# Mutational analysis of a minibinder against a DUF1795 domain-containing protein

Target, a DUF1795 domain-containing protein from a candidate division Zixibacteria bacterium: MVETNNQFVLRLPEGWEDQTAYTFMGPEVNGQRHMLNLVIDRNLSDTDLREFALDRIQPLQDALAGIETLKEEERSLPSGVAAYEWVYKWVPAPGQVIFKKNLYLIIGKQGYTFAATFTKQTFKTIGVEVDRMIESFVPGE

Starting minibinder, 63 residues: MNFVLRYLRRLVRKVRRLKGSPRFEESARKLLKIMRIVAADQDLPTQRKIKALKDEVYELMRQ

Folding the sequences together gives this model.
Amino acid sequence: MVETNNQFVLRLPEGWEDQTAYTFMGPEVNGQRHMLNLVIDRNLSDTDLREFALDRIQPLQDALAGIETLKEEERSLPSGVAAYEWVYKWVPAPGQVIFKKNLYLIIGKQGYTFAATFTKQTFKTIGVEVDRMIESFVPGE
Amino acid sequence: MNFVLRYLRRLVRKVRRLKGSPRFEESARKLLKIMRIVAADQDLPTQRKIKALKDEVYELMRQ
């Protein structure tokens, strides 16, 4: 088991924007490299979890024709952190099916967006691994 | 066929048409936020193409 520890402080001068994002690379299966993306939005003005999630879901629904939501619900992670889960499939072209797991959470005034992509073959295998990765989330001090 | 890139390019054109108006800066910043949200959901090749579109928006904001 390997833990990540991404606590750090950088001082940004005026005019510099914090666009922190992490990519965790996973296995390649049938030519598809899997990964988990994590984007952090700092200094949120509104900390309503549902609004945070819907503000990020709506642009994807607008950008991606043919989304079918498979799951959308509030839940608690094992740590007790409240999260908003959105799982969907997307059919960008005939014979091409993409499965997605997105999860949104807020700690203080920082918003966290997890996003991962799977094939039909890996959704229930690598997808379970990703569920465990996201569920292991504990906010840093 | 890349629907995400087509959609984002359409939004860039809309923002470009607002150049010089009072709503330009807010609209450009909203588009940059949308691009970040959408890019986080894409594979690496698509993320790189979205980055090129983000650079176009930043250039519009500098002019």

The target site combined a nonpolar patch (Pro59, Leu60, Ala63, Leu64, Trp90) with polar residues including Gln19, Asn37, Tyr88, Lys100 and Asn102. The binder engaged it chiefly through the second of its three helices.

All structures and binding changes were computed from modelled interfaces, not measured. Each mutant was made from and compared with the incumbent, the best design so far, and its mutations were discarded unless stated otherwise.

## 1. Positions 7, 36 and 37

When tyrosine 7 to phenylalanine, arginine 36 to tyrosine and isoleucine 37 to methionine were introduced into the binder, predicted binding weakened greatly. Binder Arg36 had hydrogen-bonded to target Gln19 and the backbone of Thr20 and Ile40, a network tyrosine probably could not reproduce. The mutant could not be placed reliably.

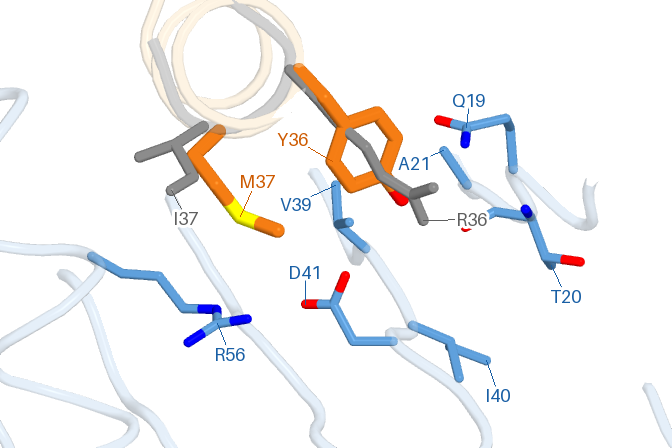
Arginine 36 to tyrosine and isoleucine 37 to methionine overlaid on the incumbent's pose (old side chains gray, new orange), with target Gln19, Thr20, Ile40 and Arg56 in blue. Dashes in these pictures mark polar contacts in a single prediction; the description keeps to bonds found in a majority of the models.

## 2. Positions 36 and 44

Arginine 36 to lysine with leucine 44 to arginine was predicted to be affinity-reducing. No dependable pose emerged. Lysine kept the charge but lacked arginine's branched hydrogen-bonding group, while binder Arg44 replaced a nonpolar partner of target Met35.

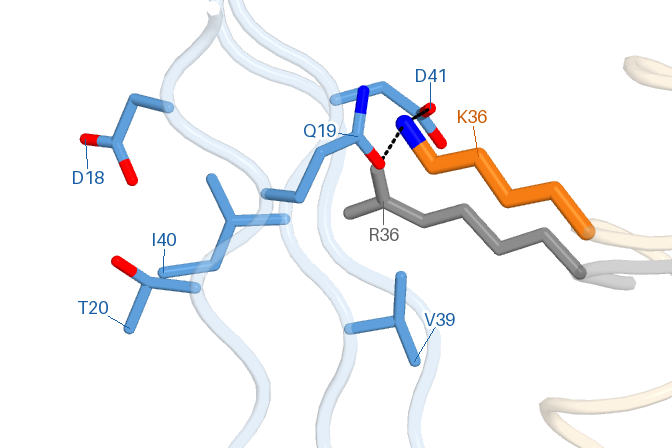
Arginine 36 to lysine, with target Gln19, Thr20 and Ile40.

## 3. Positions 3, 36 and 41

Next to the incumbent, the mutant combining phenylalanine 3 to methionine, arginine 36 to valine and aspartate 41 to lysine was predicted to bind far worse. Its placement was uncertain. Binder Phe3 had rested against target Trp90 and Pro92, and binder Asp41 had bonded to target Tyr88, Asn102 and Lys100, whose charge might repel an incoming lysine.

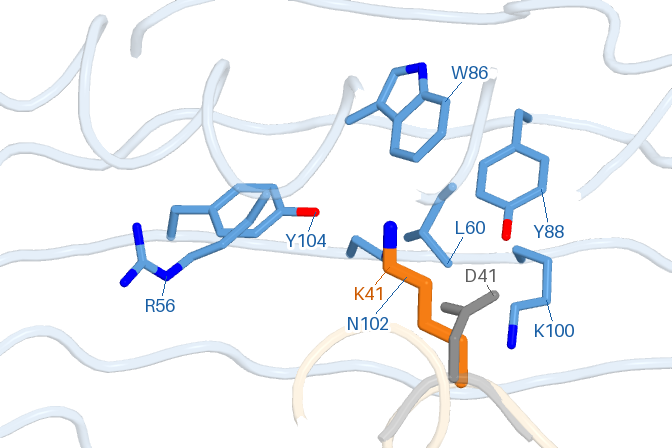
Aspartate 41 to lysine overlaid on the incumbent's pose, with target Tyr88, Lys100 and Asn102.

## 4. Positions 44 and 47

With leucine 44 to methionine and glutamine 47 to arginine, the modelled grip loosened. In the binder's third helix, Leu44 had leaned on target Met35, and Gln47 had grazed target Met35 and Asn37. With no trustworthy new pose, these modest contacts left the loss unexplained.

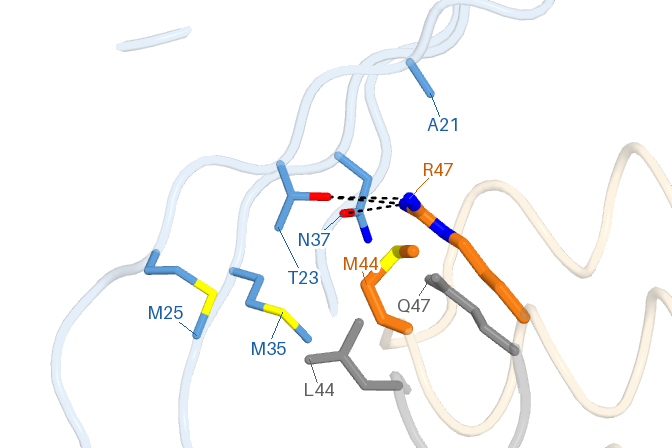
Leucine 44 to methionine and glutamine 47 to arginine, with target Met25, Met35 and Asn37.

## 5. Positions 3, 36 and 44

Modelling phenylalanine 3 to leucine, arginine 36 to glycine and leucine 44 to alanine suggested much poorer binding. New contacts were unresolved, but every mutation shrank an interface residue, and glycine removed the binder's Arg36 side chain altogether.

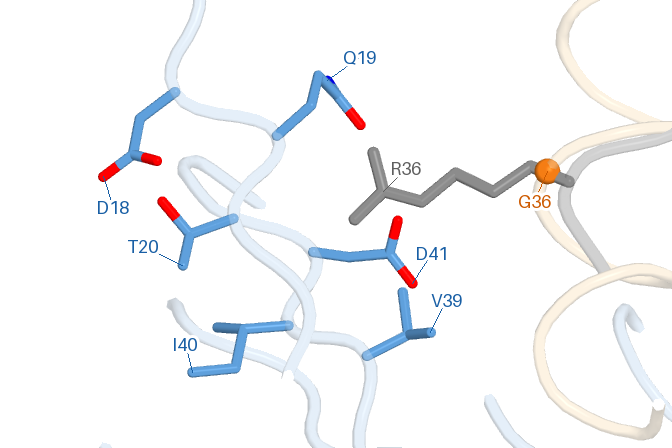
Arginine 36 to glycine, with target Gln19, Thr20 and Ile40.

## 6. Positions 36 and 42

On evaluation, arginine 36 to lysine with glutamine 42 to histidine gave weaker predicted binding than the incumbent. The geometry remained unsettled. Both mutants with binder Lys36 fared less badly than those uncharged there, hinting that lysine partly substituted for arginine, although the accompanying mutations differed.

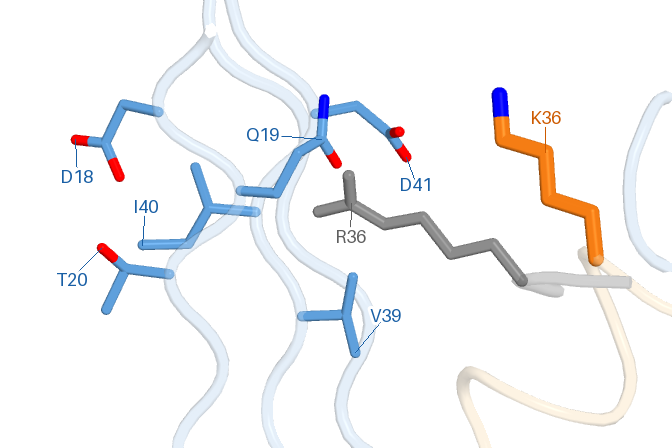
Arginine 36 to lysine, with target Gln19, Val39 and Asp41.

## 7. Positions 37, 40 and 47

When isoleucine 37 to valine, alanine 40 to valine and glutamine 47 to tryptophan were introduced, predicted binding fell sharply. Binder Ala40 had sat against target Val39, its own backbone hydrogen-bonded to target Asn37. A branched side chain may have crowded this close approach, though no reliable pose was available to check.

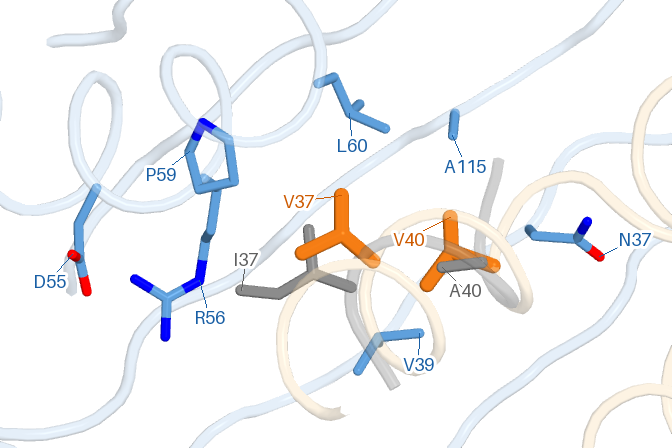
Isoleucine 37 to valine and alanine 40 to valine, with target Asn37, Val39 and Pro59.

## 8. Positions 7, 34 and 37

Tyrosine 7 to leucine, isoleucine 34 to alanine and isoleucine 37 to lysine were together predicted to be strongly affinity-reducing. Both binder isoleucines had covered target Pro59. The new arrangement was unclear, but a charge at binder position 37 plausibly suited that packing poorly.

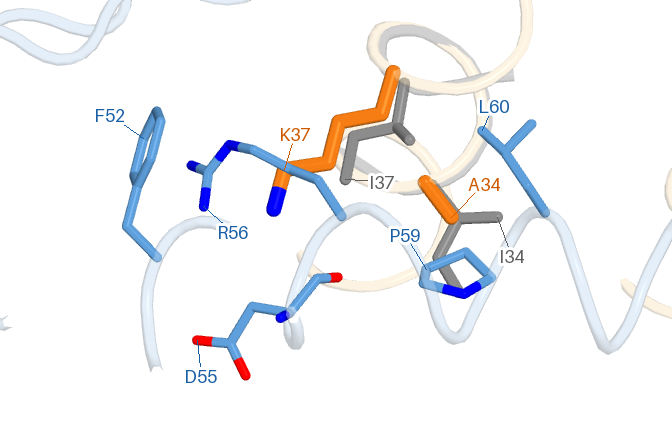
Isoleucine 34 to alanine and isoleucine 37 to lysine overlaid on the incumbent's pose, with target Arg56, Pro59 and Leu60.

## 9. Positions 37, 44 and 58

Relative to the incumbent, isoleucine 37 to leucine, leucine 44 to histidine and tyrosine 58 to phenylalanine gave far worse computed binding. No convincing complex resulted. Binder Ile37 had fitted against target Arg56 and Pro59; even its conservative replacements accompanied large losses, so its shape may have mattered.

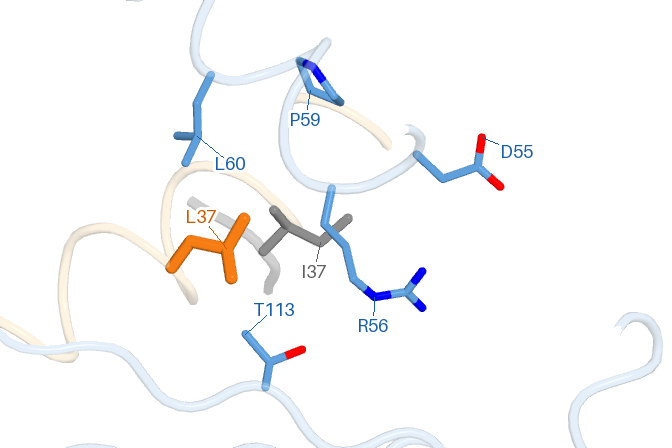
Isoleucine 37 to leucine, with target Arg56, Pro59 and Leu60.

## 10. Positions 36, 41 and 42

With arginine 36 to threonine, aspartate 41 to tyrosine and glutamine 42 to serine, the modelled grip loosened markedly. Contacts could not be assigned. Threonine was probably too short to replace arginine's bonds, and tyrosine perhaps too bulky beside target Tyr88 and Asn102.

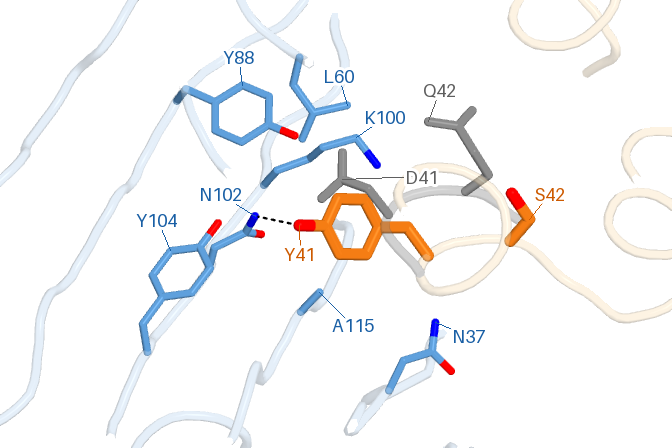
Aspartate 41 to tyrosine and glutamine 42 to serine, with target Tyr88, Lys100 and Asn102.

## 11. Positions 4 and 42

Modelling valine 4 to lysine with glutamine 42 to tryptophan suggested poorer binding. The pose was doubtful. Binder Val4 had contacted target Leu64, a nonpolar partner likely to disfavor lysine, although tryptophan's bulk could also have contributed.

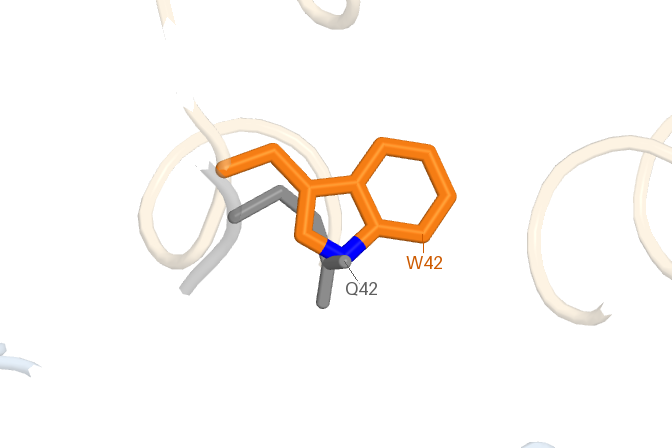
Glutamine 42 to tryptophan, with no target residue near enough to draw.

## 12. Positions 7 and 44

On evaluation, tyrosine 7 to phenylalanine with leucine 44 to histidine gave weaker predicted binding than the incumbent. The binder ring that had lain against target Asp62 and Ala63 lost its hydroxyl, and the partner of target Met35 became more polar. Neither effect was isolated, and the pose was unreliable.

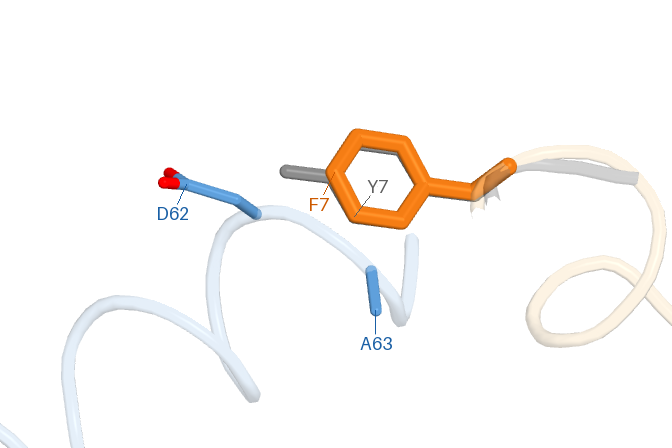
Tyrosine 7 to phenylalanine overlaid on the incumbent's pose, with target Asp62 and Ala63.

## 13. Positions 41 and 42

When aspartate 41 to asparagine and glutamine 42 to methionine were introduced, predicted binding improved greatly, and this mutant became the incumbent. Binder Gln42 had only brushed the target, whereas Met42 lay against target Leu64 and Trp90. Binder Asn41 gave up the salt bridge to target Lys100 and the hydrogen bond to Tyr88, but still hydrogen-bonded to target Asn102 and, through its backbone, Lys100.

Elsewhere, binder Ile37 reached target Leu60, and binder Phe3 exchanged target Pro92 for Ala63 and Ala65. Added nonpolar packing plausibly outweighed the lost bonds, but neither mutation could be credited alone.

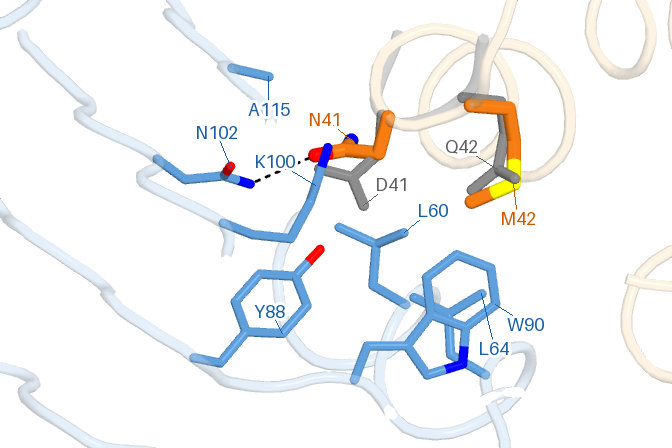
Aspartate 41 to asparagine and glutamine 42 to methionine, with target Leu64, Trp90, Lys100 and Asn102.

## 14. Positions 1, 2 and 34

Methionine 1 to glutamate, asparagine 2 to proline and isoleucine 34 to aspartate were together predicted to be affinity-enhancing, and all were carried forward. In the binder, Glu1 lost methionine's contact with target Trp90, Pro2 skimmed target Pro92, and Asp34 still met target Pro59. The benefit may have been indirect, since binder Val38 regained target Leu60 and binder Asn41 formed a hydrogen bond to target Tyr88.

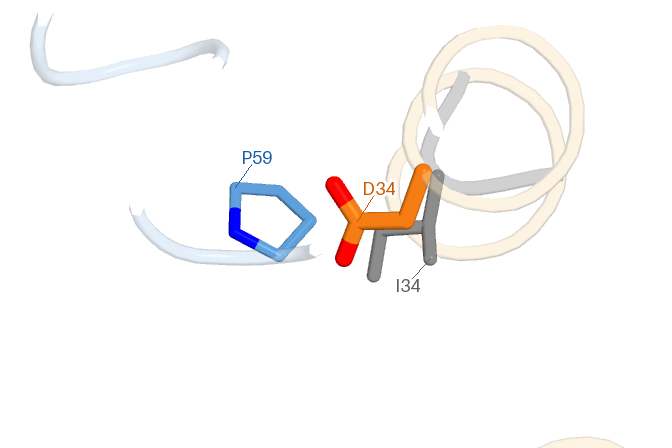
Isoleucine 34 to aspartate, with target Pro59.

## 15. Positions 7 and 40

Next to the incumbent, the mutant carrying tyrosine 7 to lysine and alanine 40 to threonine was predicted to bind worse. Binder Lys7 kept target Ala63 but lost Asp62, and binder Phe3 traded target Ala63 for Pro94. Binder Thr40 added contact with target Val39, apparently without offsetting the disturbed packing of the first helix.

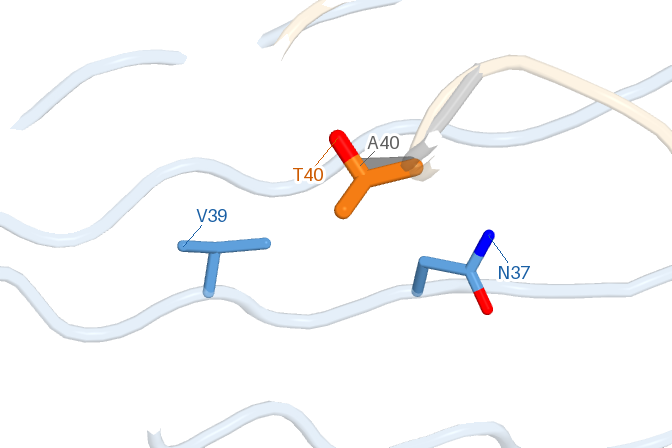
Alanine 40 to threonine, with target Asn37 and Val39.

## 16. Positions 40 and 54

With alanine 40 to glycine and lysine 54 to serine, the modelled grip loosened. Binder Gly40 retained the backbone hydrogen bond to target Asn37, and binder Met42 gained one, but binder Asn41 stopped packing against target Lys100. Binder position 54 had no persistent contact before or after. Glycine's flexibility may have destabilized the second helix.

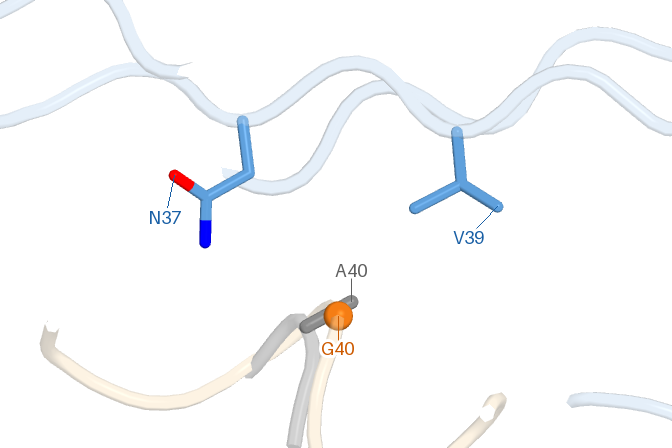
Alanine 40 to glycine, with target Asn37 and Val39.

## 17. Positions 26 and 44

Modelling glutamate 26 to alanine with leucine 44 to proline suggested essentially unchanged binding, and the incumbent stayed. Binder Leu44 by then only grazed target Met25, while Pro44 settled against target Met35. Binder position 26 never steadily engaged the target. Both positions appeared peripheral in this background.

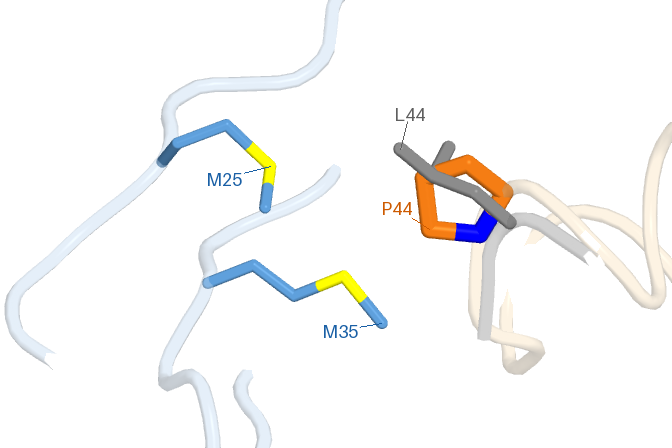
Leucine 44 to proline, with target Met25 and Met35.

## 18. Positions 18, 19 and 49

On evaluation, leucine 18 to methionine, lysine 19 to glutamine and lysine 49 to valine gave predicted binding about equal to that of the incumbent, which was retained. Consistent with this, none of these binder positions held a lasting target contact in either design.

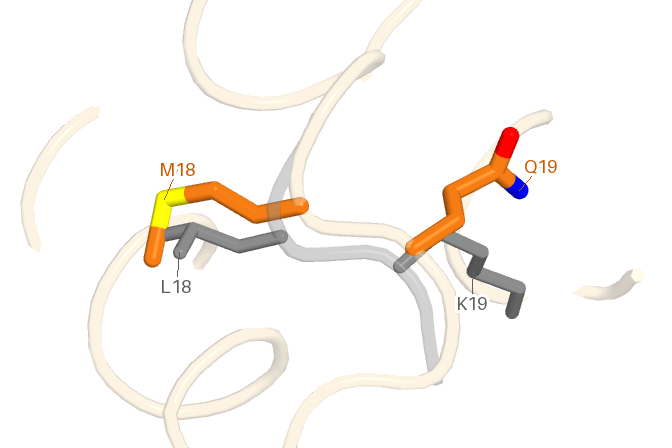
Leucine 18 to methionine and lysine 19 to glutamine, with no target residue near enough to draw.

## 19. Positions 35 and 54

When methionine 35 to leucine and lysine 54 to serine were introduced, predicted binding weakened. Neither binder position steadily touched the target before or after, so contacts offered no explanation. Mutant 16 also carried binder Ser54, a further reason not to blame its loss on glycine alone.

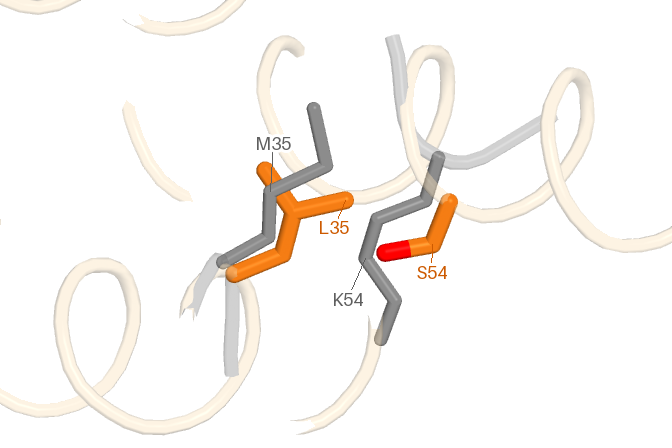
Methionine 35 to leucine and lysine 54 to serine, with no target residue near enough to draw.

## Final design and target preferences

The best design was mutant 14: EPFVLRYLRRLVRKVRRLKGSPRFEESARKLLKDMRIVAANMDLPTQRKIKALKDEVYELMRQ

It differed from the start at binder Glu1, Pro2, Asp34, Asn41 and Met42, and had far better predicted binding and a confidently modelled interface.

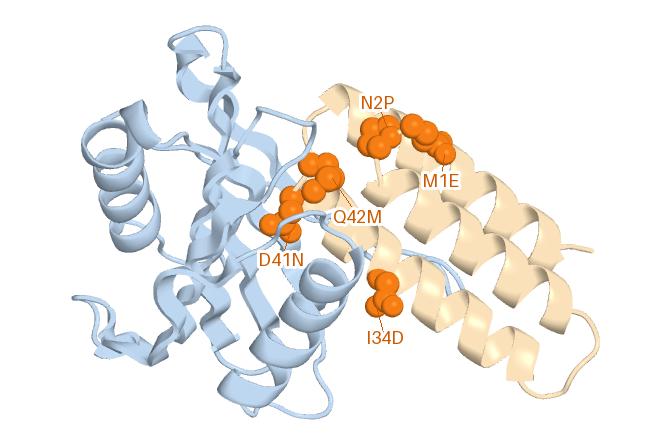
The final complex, with the target pale blue, the binder pale orange and side chains differing from the start as orange spheres.

Because mutations always came in groups, preferences at single positions remained inferences. The predictions favored polar anchors on the binder's second helix. Arg36 hydrogen-bonded to target Gln19 and the backbone of Thr20 and Ile40, and formed a salt bridge with target Asp41. A compact, neutral Asn41 on the binder hydrogen-bonded to target Tyr88 and Asn102, with no need for a salt bridge to Lys100.

They also favored covering the nonpolar patch, with branched binder Ile37 and Val38 on target Leu60, flexible binder Met42 on target Leu64 and Trp90, and binder Phe3, Val4 and Tyr7 along target Asp62 to Ala65. In the binder, small, helix-forming alanine suited position 40, while position 34 tolerated aspartate. The predictions argued against replacing binder Arg36, Ile37 or Ala40, against lysine or tyrosine at 41 and, more tentatively, against lysine at 4 or 7 and serine at 54.